# Fitting a minibinder to a DUF2203 protein

The binder covers a helical surface of a DUF2203 domain-containing protein from Planctomycetota, where nonpolar side chains lie among arginines and acidic groups. It has 69 residues, arranged as two helices joined by a long loop. All structures and outcomes here are computed, and none has been measured.

Target sequence: MVHAIDNGNDASIEPVKLFTPSAATRMLPLIRRIVVDITRLNESIEAQRDQLAGVDSIDSISDDVHYRDELTDMRASLADDELTLARCVAELTSLGVSIHHPIDGSVDFPAIMNRRPVHLCWSPGEESVSHWHEMQSESKSEPRARQKIDPTKFGVESLN

Starting binder: MKTYAERYEEGYQKFKAVVEKYYKNGSSSGSGGFSSPLTKEEFEEIAKALQEFDDETLRIQEEIEKANQ

The two are predicted to dock like this:
């Protein structure tokens, strides 16, 4: 019972939106743009964190008031970017789509294959949603293995 | 009368155009400084356009199935 099982979304009992490979592929013009924003923001955030870590390691050597004001501005800018990234991820979530962690631009779509729940997945550079993997627990203790979609296992998948 | 393939392509291009309208930096998306996400209003318009494309795709599929009976 896919809709009654709260495996991948424990915040509510709401039904999980389910995708076919073709429905997920139709979303890609939007998904690609959101994913580009997510990956660029993530790279910028990582760079800002690295910069701050280096500056913090020498912070006690330079007690200049202007230097400390610059650090405050950098931390505020980083926090703003982190909030912006969270909004971009929320856009995906509102579409029923989840971003992979660690962030590499790949996304998951909940689906049914042969009457059991799976995730369809897409990675940047792919023209269509052409892979799937097993559902995993939230713990991340079990690795995911991507497999090529076999259209015969998804039933009415040609256009829908 | 348009073919099913033409209707699908037209719907796809229409949806894609709405996406690109709001992802054009320097015209309507708040793109000052860093890459900005869509505003709530922009995202909702794109989501509506996606729903319209999905609806047309479903209608095409139903018509194909009926024609093949």

The surface includes target residues R26, M27, P29, L30, R33 and D37, with C88, E91 and L95 from another helix. Every change is made in the binder, and each design is compared with the parent, meaning the best design so far.

## The loop and its flanking helices

Problem: What do Y23->L, at the start of the loop, and L50->I, in helix 2, do together?

Solution: The design ranks far lower, with no reliable placement on the target. In the parent, Y23 lies against target R33 and makes a backbone hydrogen bond to it, while L50 rests on target M27. Losing the ring or moving a branch closer to the backbone could each spoil the fit.

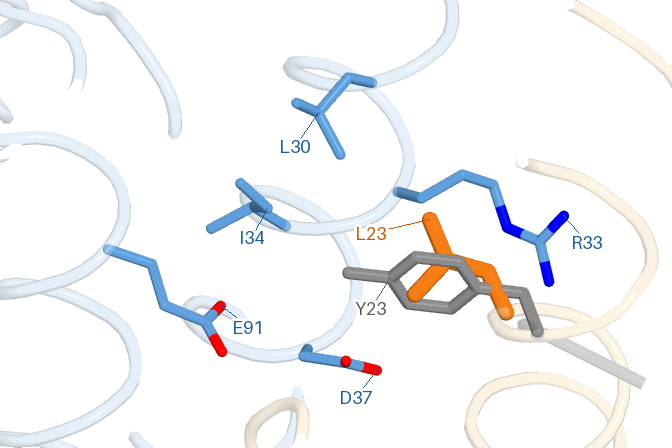
Y23->L overlaid on the parent's pose near target L30, R33 and I34, with the old side chain gray, the new one orange and target residues blue. The close-ups each come from a single predicted structure, whose polar contacts are dashed; the text counts only contacts that most of the models share.

Problem: How does K40->P, at the beginning of helix 2, fare?

Solution: It ranks higher and becomes the parent. Neither residue keeps a contact with the target, so the interface offers no explanation. Proline is often comfortable in a helix's first turn and may steady the exit from the loop.

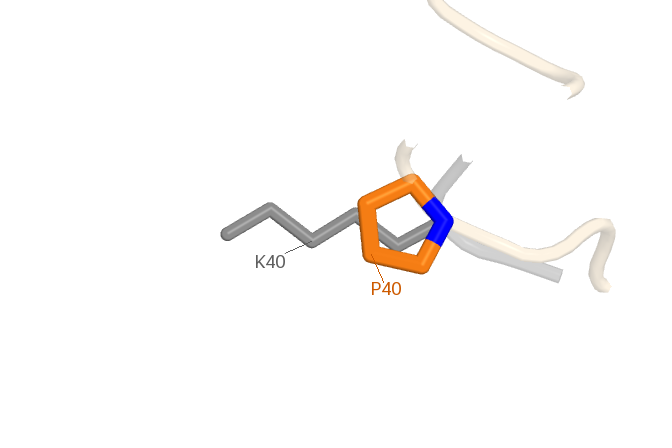
K40->P, with no target residue close enough to draw.

Problem: What follows from F15->V in helix 1, with G26->D and F34->Q in the loop?

Solution: A far lower rank follows, and the binding position becomes uncertain. The parent's F15 covers target P29, and its F34 lies across target D37, R40 and L41, while G26 makes no lasting contact. Removing these rings probably costs buried surface, though the changes cannot be separated.

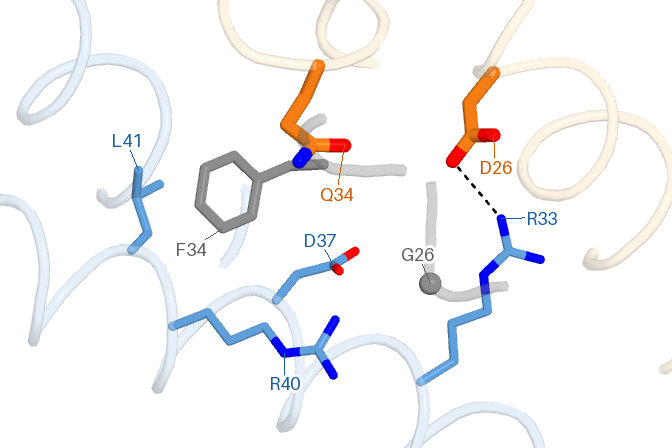
F34->Q and G26->D near target R33, D37, R40 and L41.

Problem: What if S35->K in the loop accompanies L50->M in helix 2?

Solution: This pair ranks far lower, and no dependable complex is predicted. In the parent, the backbone of S35 hydrogen-bonds to target D37, and L50 meets target M27. Lysine might seem a natural partner for an aspartate, but the existing bond depends on backbone position, which a long side chain could disturb.

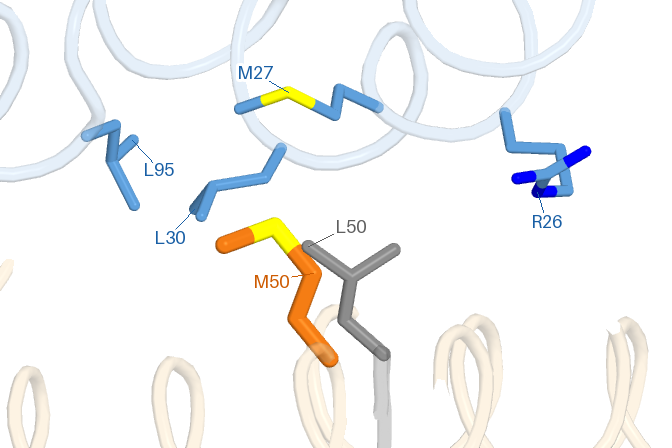
L50->M among target R26, M27, L30 and L95.

## Helix 2 and the turn before it

Problem: How does helix 2 respond to F53->Y and D54->A?

Solution: The design ranks far lower, and its pose cannot be trusted. Both original residues engage target R26, F53 by packing and D54 through a salt bridge. Alanine cannot pair with that charge, and tyrosine brings a hydroxyl that needs room and a partner. Either could be responsible.

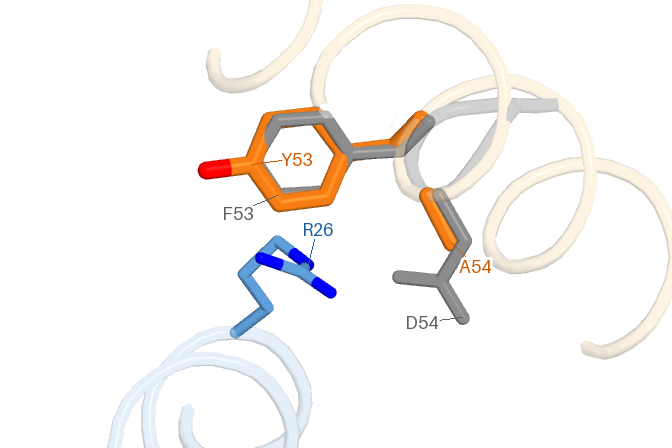
F53->Y and D54->A overlaid on the parent's pose beside target R26.

Problem: What comes of S35->A in the loop, with I46->F and D54->Q in helix 2?

Solution: Together they rank far lower and leave the docking unresolved. The parent uses these positions to reach target D37, L30 and R26, respectively. Glutamine can hydrogen-bond but lacks the charge for a salt bridge, and phenylalanine may crowd the space that isoleucine fills.

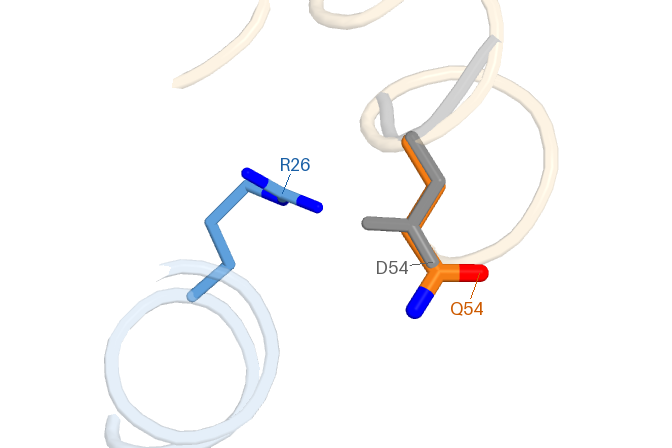
D54->Q overlaid on the parent's pose beside target R26.

Problem: Where do F43->L and D54->E, both in helix 2, leave the design?

Solution: It ranks far lower, without a credible binding arrangement. The parent's F43 sits against target E91 and L95, and leucine offers less surface. Glutamate keeps the charge that pairs with target R26 but carries it farther out. Conserving chemical class is not enough for this pair of changes.

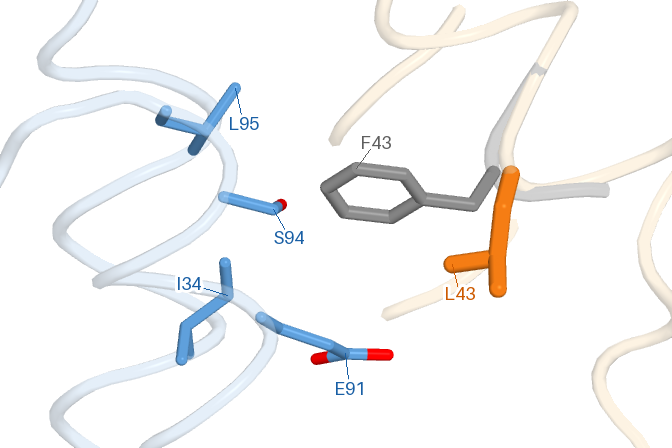
F43->L overlaid on the parent's pose near target I34, E91, S94 and L95.

Problem: What is the effect of P37->A, late in the loop?

Solution: The rank stays about level, and the parent is kept. P37 touches target R87 and E91, whereas alanine reaches only R87. The proline ring and its extra contact appear to contribute little.

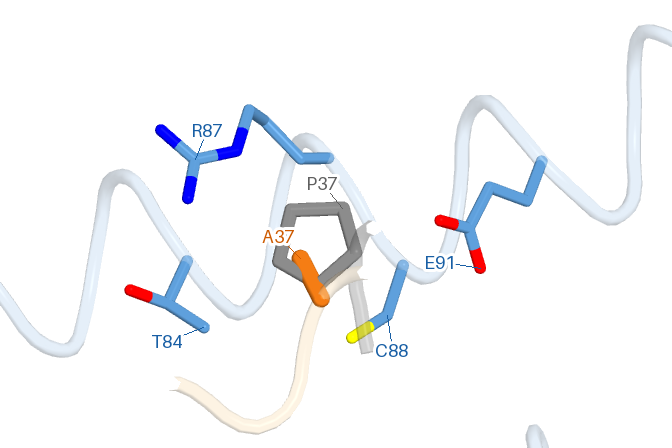
P37->A near target T84, R87, C88 and E91.

Problem: What does L50->M do alone?

Solution: It ranks lower. Methionine still rests on target M27, and binder Y23 gains contact with target I34, so the contacts do not explain the decline. Leucine's compact branch may fit better than a flexible chain. The drop is milder than with S35->K included, suggesting that the lysine carries its own cost.

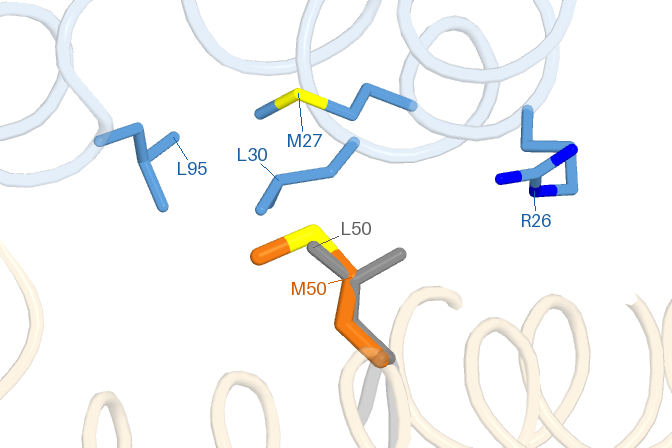
L50->M beside target R26, M27, L30 and L95.

## The two helices across the nonpolar patch

Problem: How do F15->M in helix 1, and F43->M and Q61->N in helix 2, fare together?

Solution: The combination ranks far lower, with no well-defined pose. In the parent, F15 meets target P29 and F43 meets target E91 and L95, while Q61 only grazes target V156 and S158. Flexible chains replace both rigid rings, but this design cannot show which change matters.

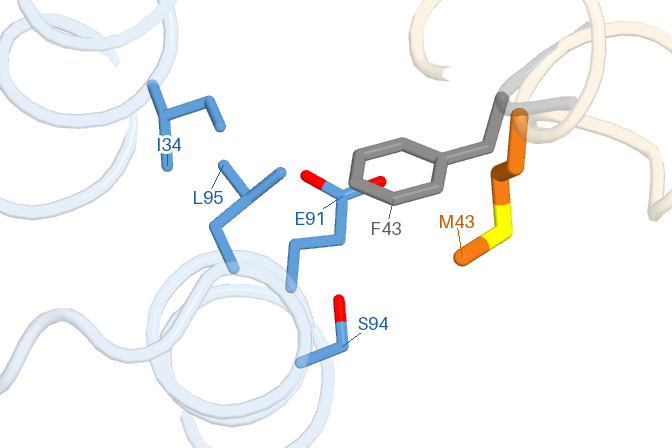
F43->M overlaid on the parent's pose near target I34, E91, S94 and L95.

Problem: What happens with K16->D in helix 1 and A47->L in helix 2?

Solution: The design ranks far higher, and both changes are carried forward. D16 touches target P29 as lysine does, while L47 just reaches target L95, which alanine does not. Binder Y23 gains contact with target I34 and a hydrogen bond to target E91. A negative charge may suit this arginine-rich surface, and leucine may extend the nonpolar contact, but neither is tested alone.

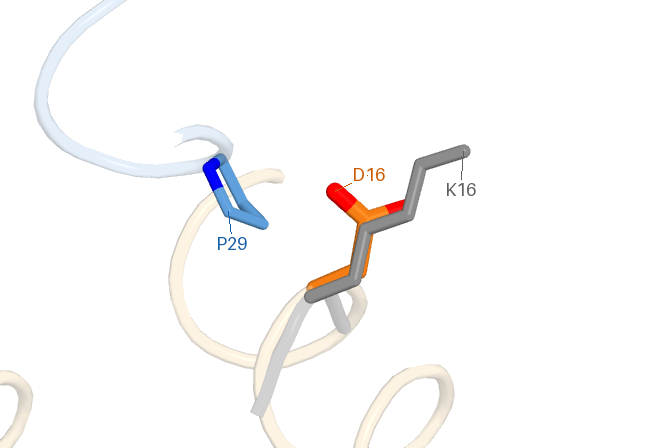
K16->D beside target P29.

Problem: What about F43->M, Q61->D and I64->E, all in helix 2?

Solution: This set ranks higher and becomes the parent. M43 keeps contact with target E91 but trades target L95 for L30, and binder L47 now settles against L95. Positions 61 and 64 stay clear of the target before and after. The binder loses E20's salt bridge to target R33 and Y23's hydrogen bond to target E91.

Closer nonpolar packing or the added negative charge may outweigh those losses. Methionine at 43 is evidently acceptable in this setting, so its appearance in an earlier low-ranking group does not rule it out.

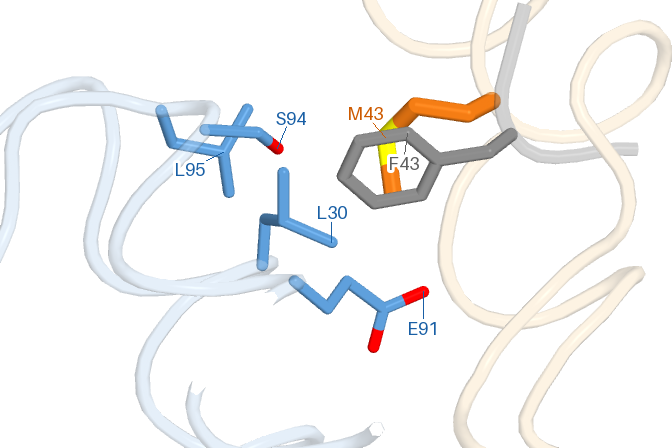
F43->M among target L30, E91, S94 and L95.

Problem: How does F15->Q alone affect the design?

Solution: It ranks far lower, and the prediction no longer places the binder with confidence. The parent's F15 ring lies against target P29, a favorable pairing of an aromatic face with a proline. Polar glutamine cannot supply that face, and this time the loss belongs to a single position.

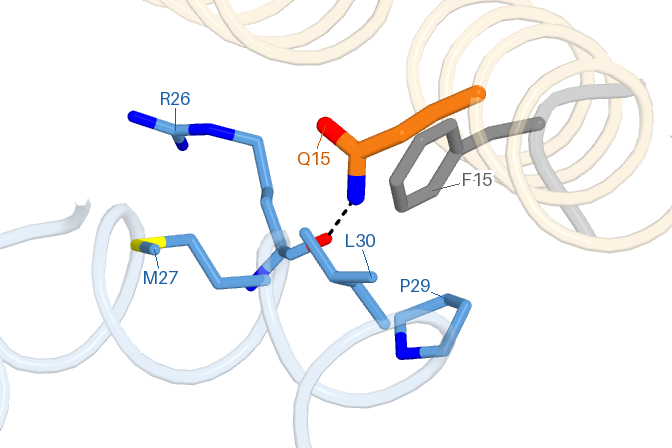
F15->Q near target R26, M27, P29 and L30.

Problem: What results from F15->A in helix 1, with F53->M and L58->D in helix 2?

Solution: The result ranks far lower. A15 no longer reaches target P29, M53 keeps phenylalanine's contact with target R26, and D58 newly brushes R26. Binder L50 shifts from target R26 to L30, while binder D16 and S36 lose target P29 and C88, respectively. The decline fits a need for the ring at 15, although the other changes may share the blame.

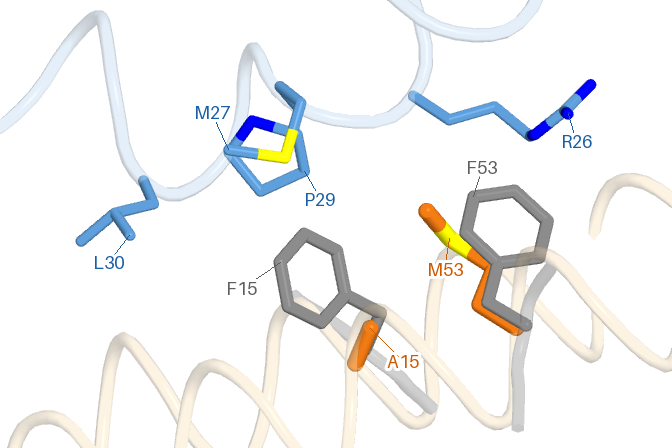
F15->A and F53->M near target R26, M27, P29 and L30.

Problem: What do E42->N and F53->M do in helix 2?

Solution: They rank far lower, and the binder shifts on the target. Position 42 has no stable contact either way, and M53 still meets target R26. Binder F15 gains target M27, but Y23 leaves target L30, Y12 loses its hydrogen bond to target R32, and S35 loses its backbone bond to target D37. The ring at 53 may help set the binder's position, though E42->N could also contribute.

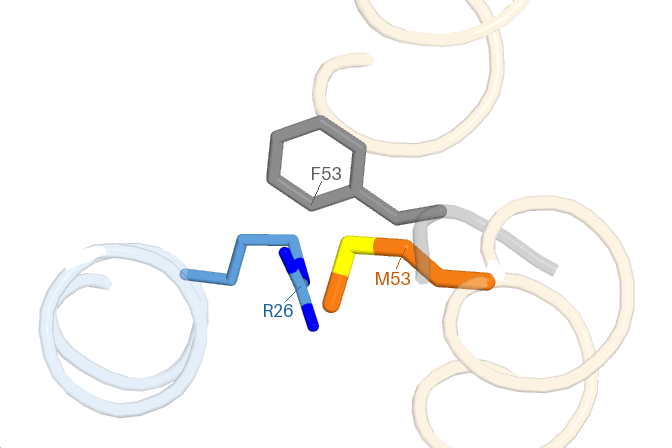
F53->M beside target R26.

## The loop and the R26 end of the interface

Problem: How does the loop take G33->P?

Solution: The design ranks about the same and is not adopted. Glycine only skims target R40, and proline makes no persistent contact. Binder S36 also loses touch with target C88. The loop seems to tolerate a stiffer backbone here without profiting from it.

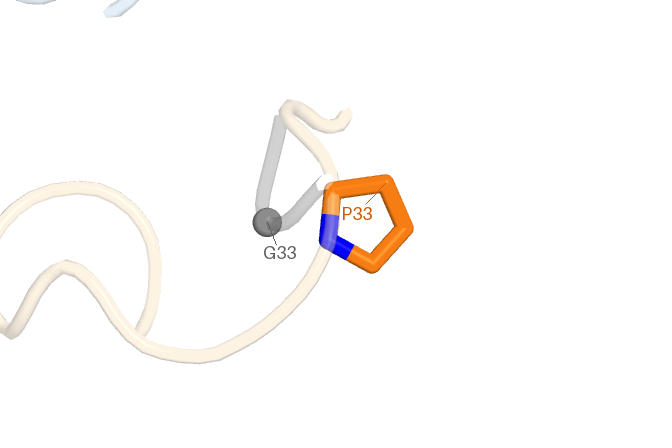
G33->P, with no target residue near enough to show.

Problem: What does S36->P do, farther along the loop?

Solution: It ranks far lower. S36 hydrogen-bonds to target D37 and E91, engages D37 through its backbone too, and nestles against D37 and target C88. Proline has neither a hydroxyl nor a backbone NH, and all these contacts disappear. So do binder S35's bond to target D37 and binder M43's contact with target L30.

New contacts of binder F15, V19 and Y23 with target L30, R33 and E91, respectively, do not compensate. The serine appears to anchor the loop between the acidic groups.

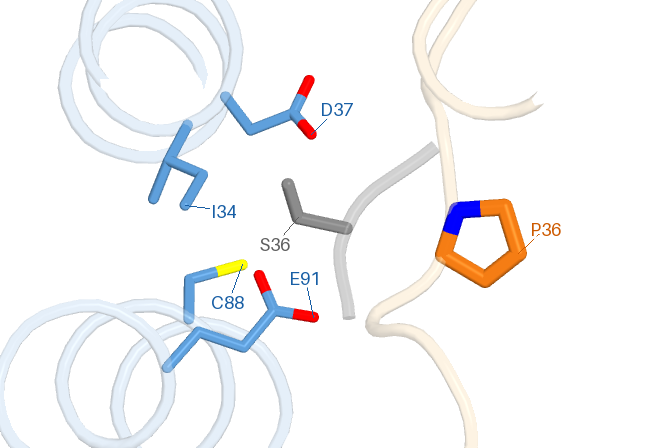
S36->P among target I34, D37, C88 and E91.

Problem: What if G33->P is combined with F53->M?

Solution: The pair ranks far lower. P33 skims target R40 as glycine does, and M53 stays against target R26. Yet binder Y12 loses its hydrogen bond to target R32, V19 leaves target P29, and M43 leaves target L30. Since G33->P alone is neutral, F53->M is the likely cause. A broad, rigid ring may support the arginine and the wider fit in a way methionine cannot.

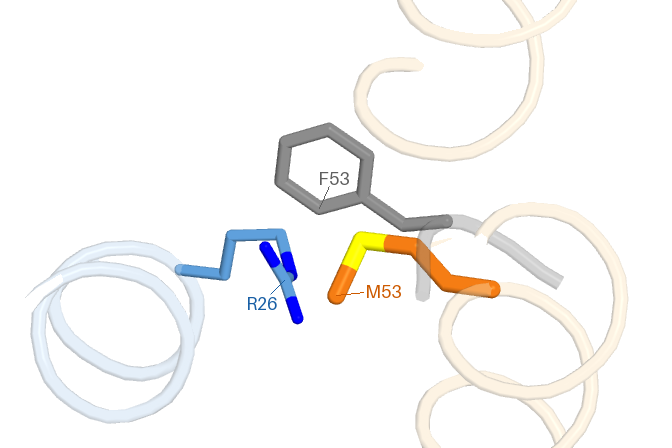
F53->M next to target R26.

Problem: How do T57->S and L58->D, farther down helix 2, compare with the parent?

Solution: The rank is essentially unchanged, and the parent stays. Serine preserves threonine's contact with target R26, and position 58 remains off the interface. Threonine's methyl group seems dispensable, and L58->D looks an unlikely cause of the earlier drop that included it.

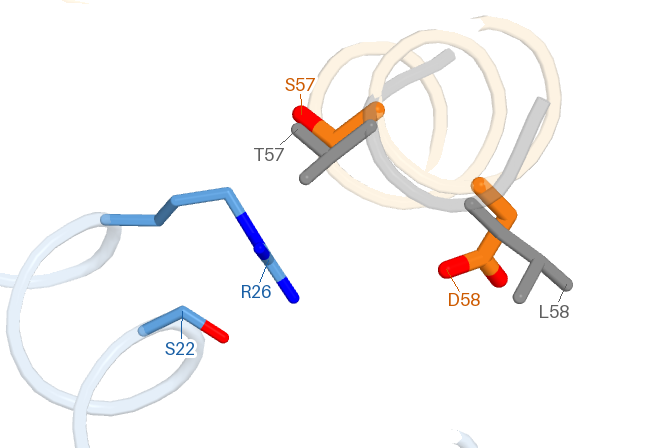
T57->S and L58->D near target S22 and R26.

## What the target wants

The best design carries K16->D, K40->P, F43->M, A47->L, Q61->D and I64->E. It ranks far higher than the start, and its interface is predicted with confidence.

Final binder: MKTYAERYEEGYQKFDAVVEKYYKNGSSSGSGGFSSPLTPEEMEEILKALQEFDDETLRIDEEEEKANQ

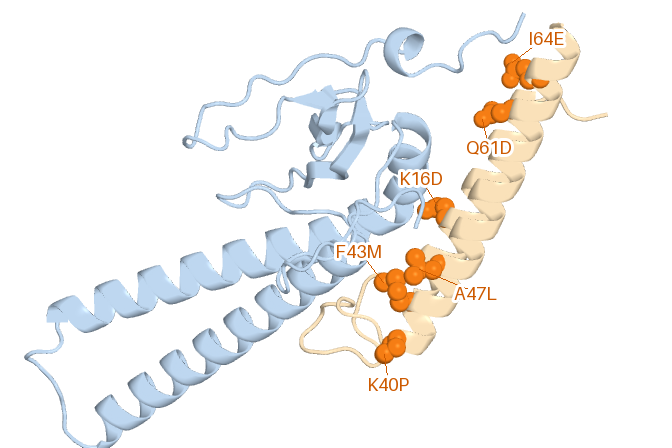
The final complex, with the target pale blue, the binder pale orange and side chains that differ from the start as orange spheres.

The predictions favor nonpolar cover over the target's M27, P29, L30 and L95. The binder provides it with phenylalanine at 15 and leucine at 50, both supported by single changes, along with V19, Y23, M43, I46 and L47. Around target R26, they favor phenylalanine at 53 and a salt bridge from D54, although the aspartate is only ever changed in combination.

In the loop, the predictions favor a small hydrogen-bond donor, S36, between target D37 and E91. Backbone bonds from binder S35 and L38 flank it, and F34 lies against target L41. Away from the interface, proline at 40 helps. The acidic residues at 16, 61 and 64 arrive in higher-ranking groups, so their individual value is unknown.

Binder positions 33, 37, 57 and 58 tolerate the changes tried. What the predictions advise against is losing the ring at 15 or 53, putting methionine at 50, or placing proline at 36.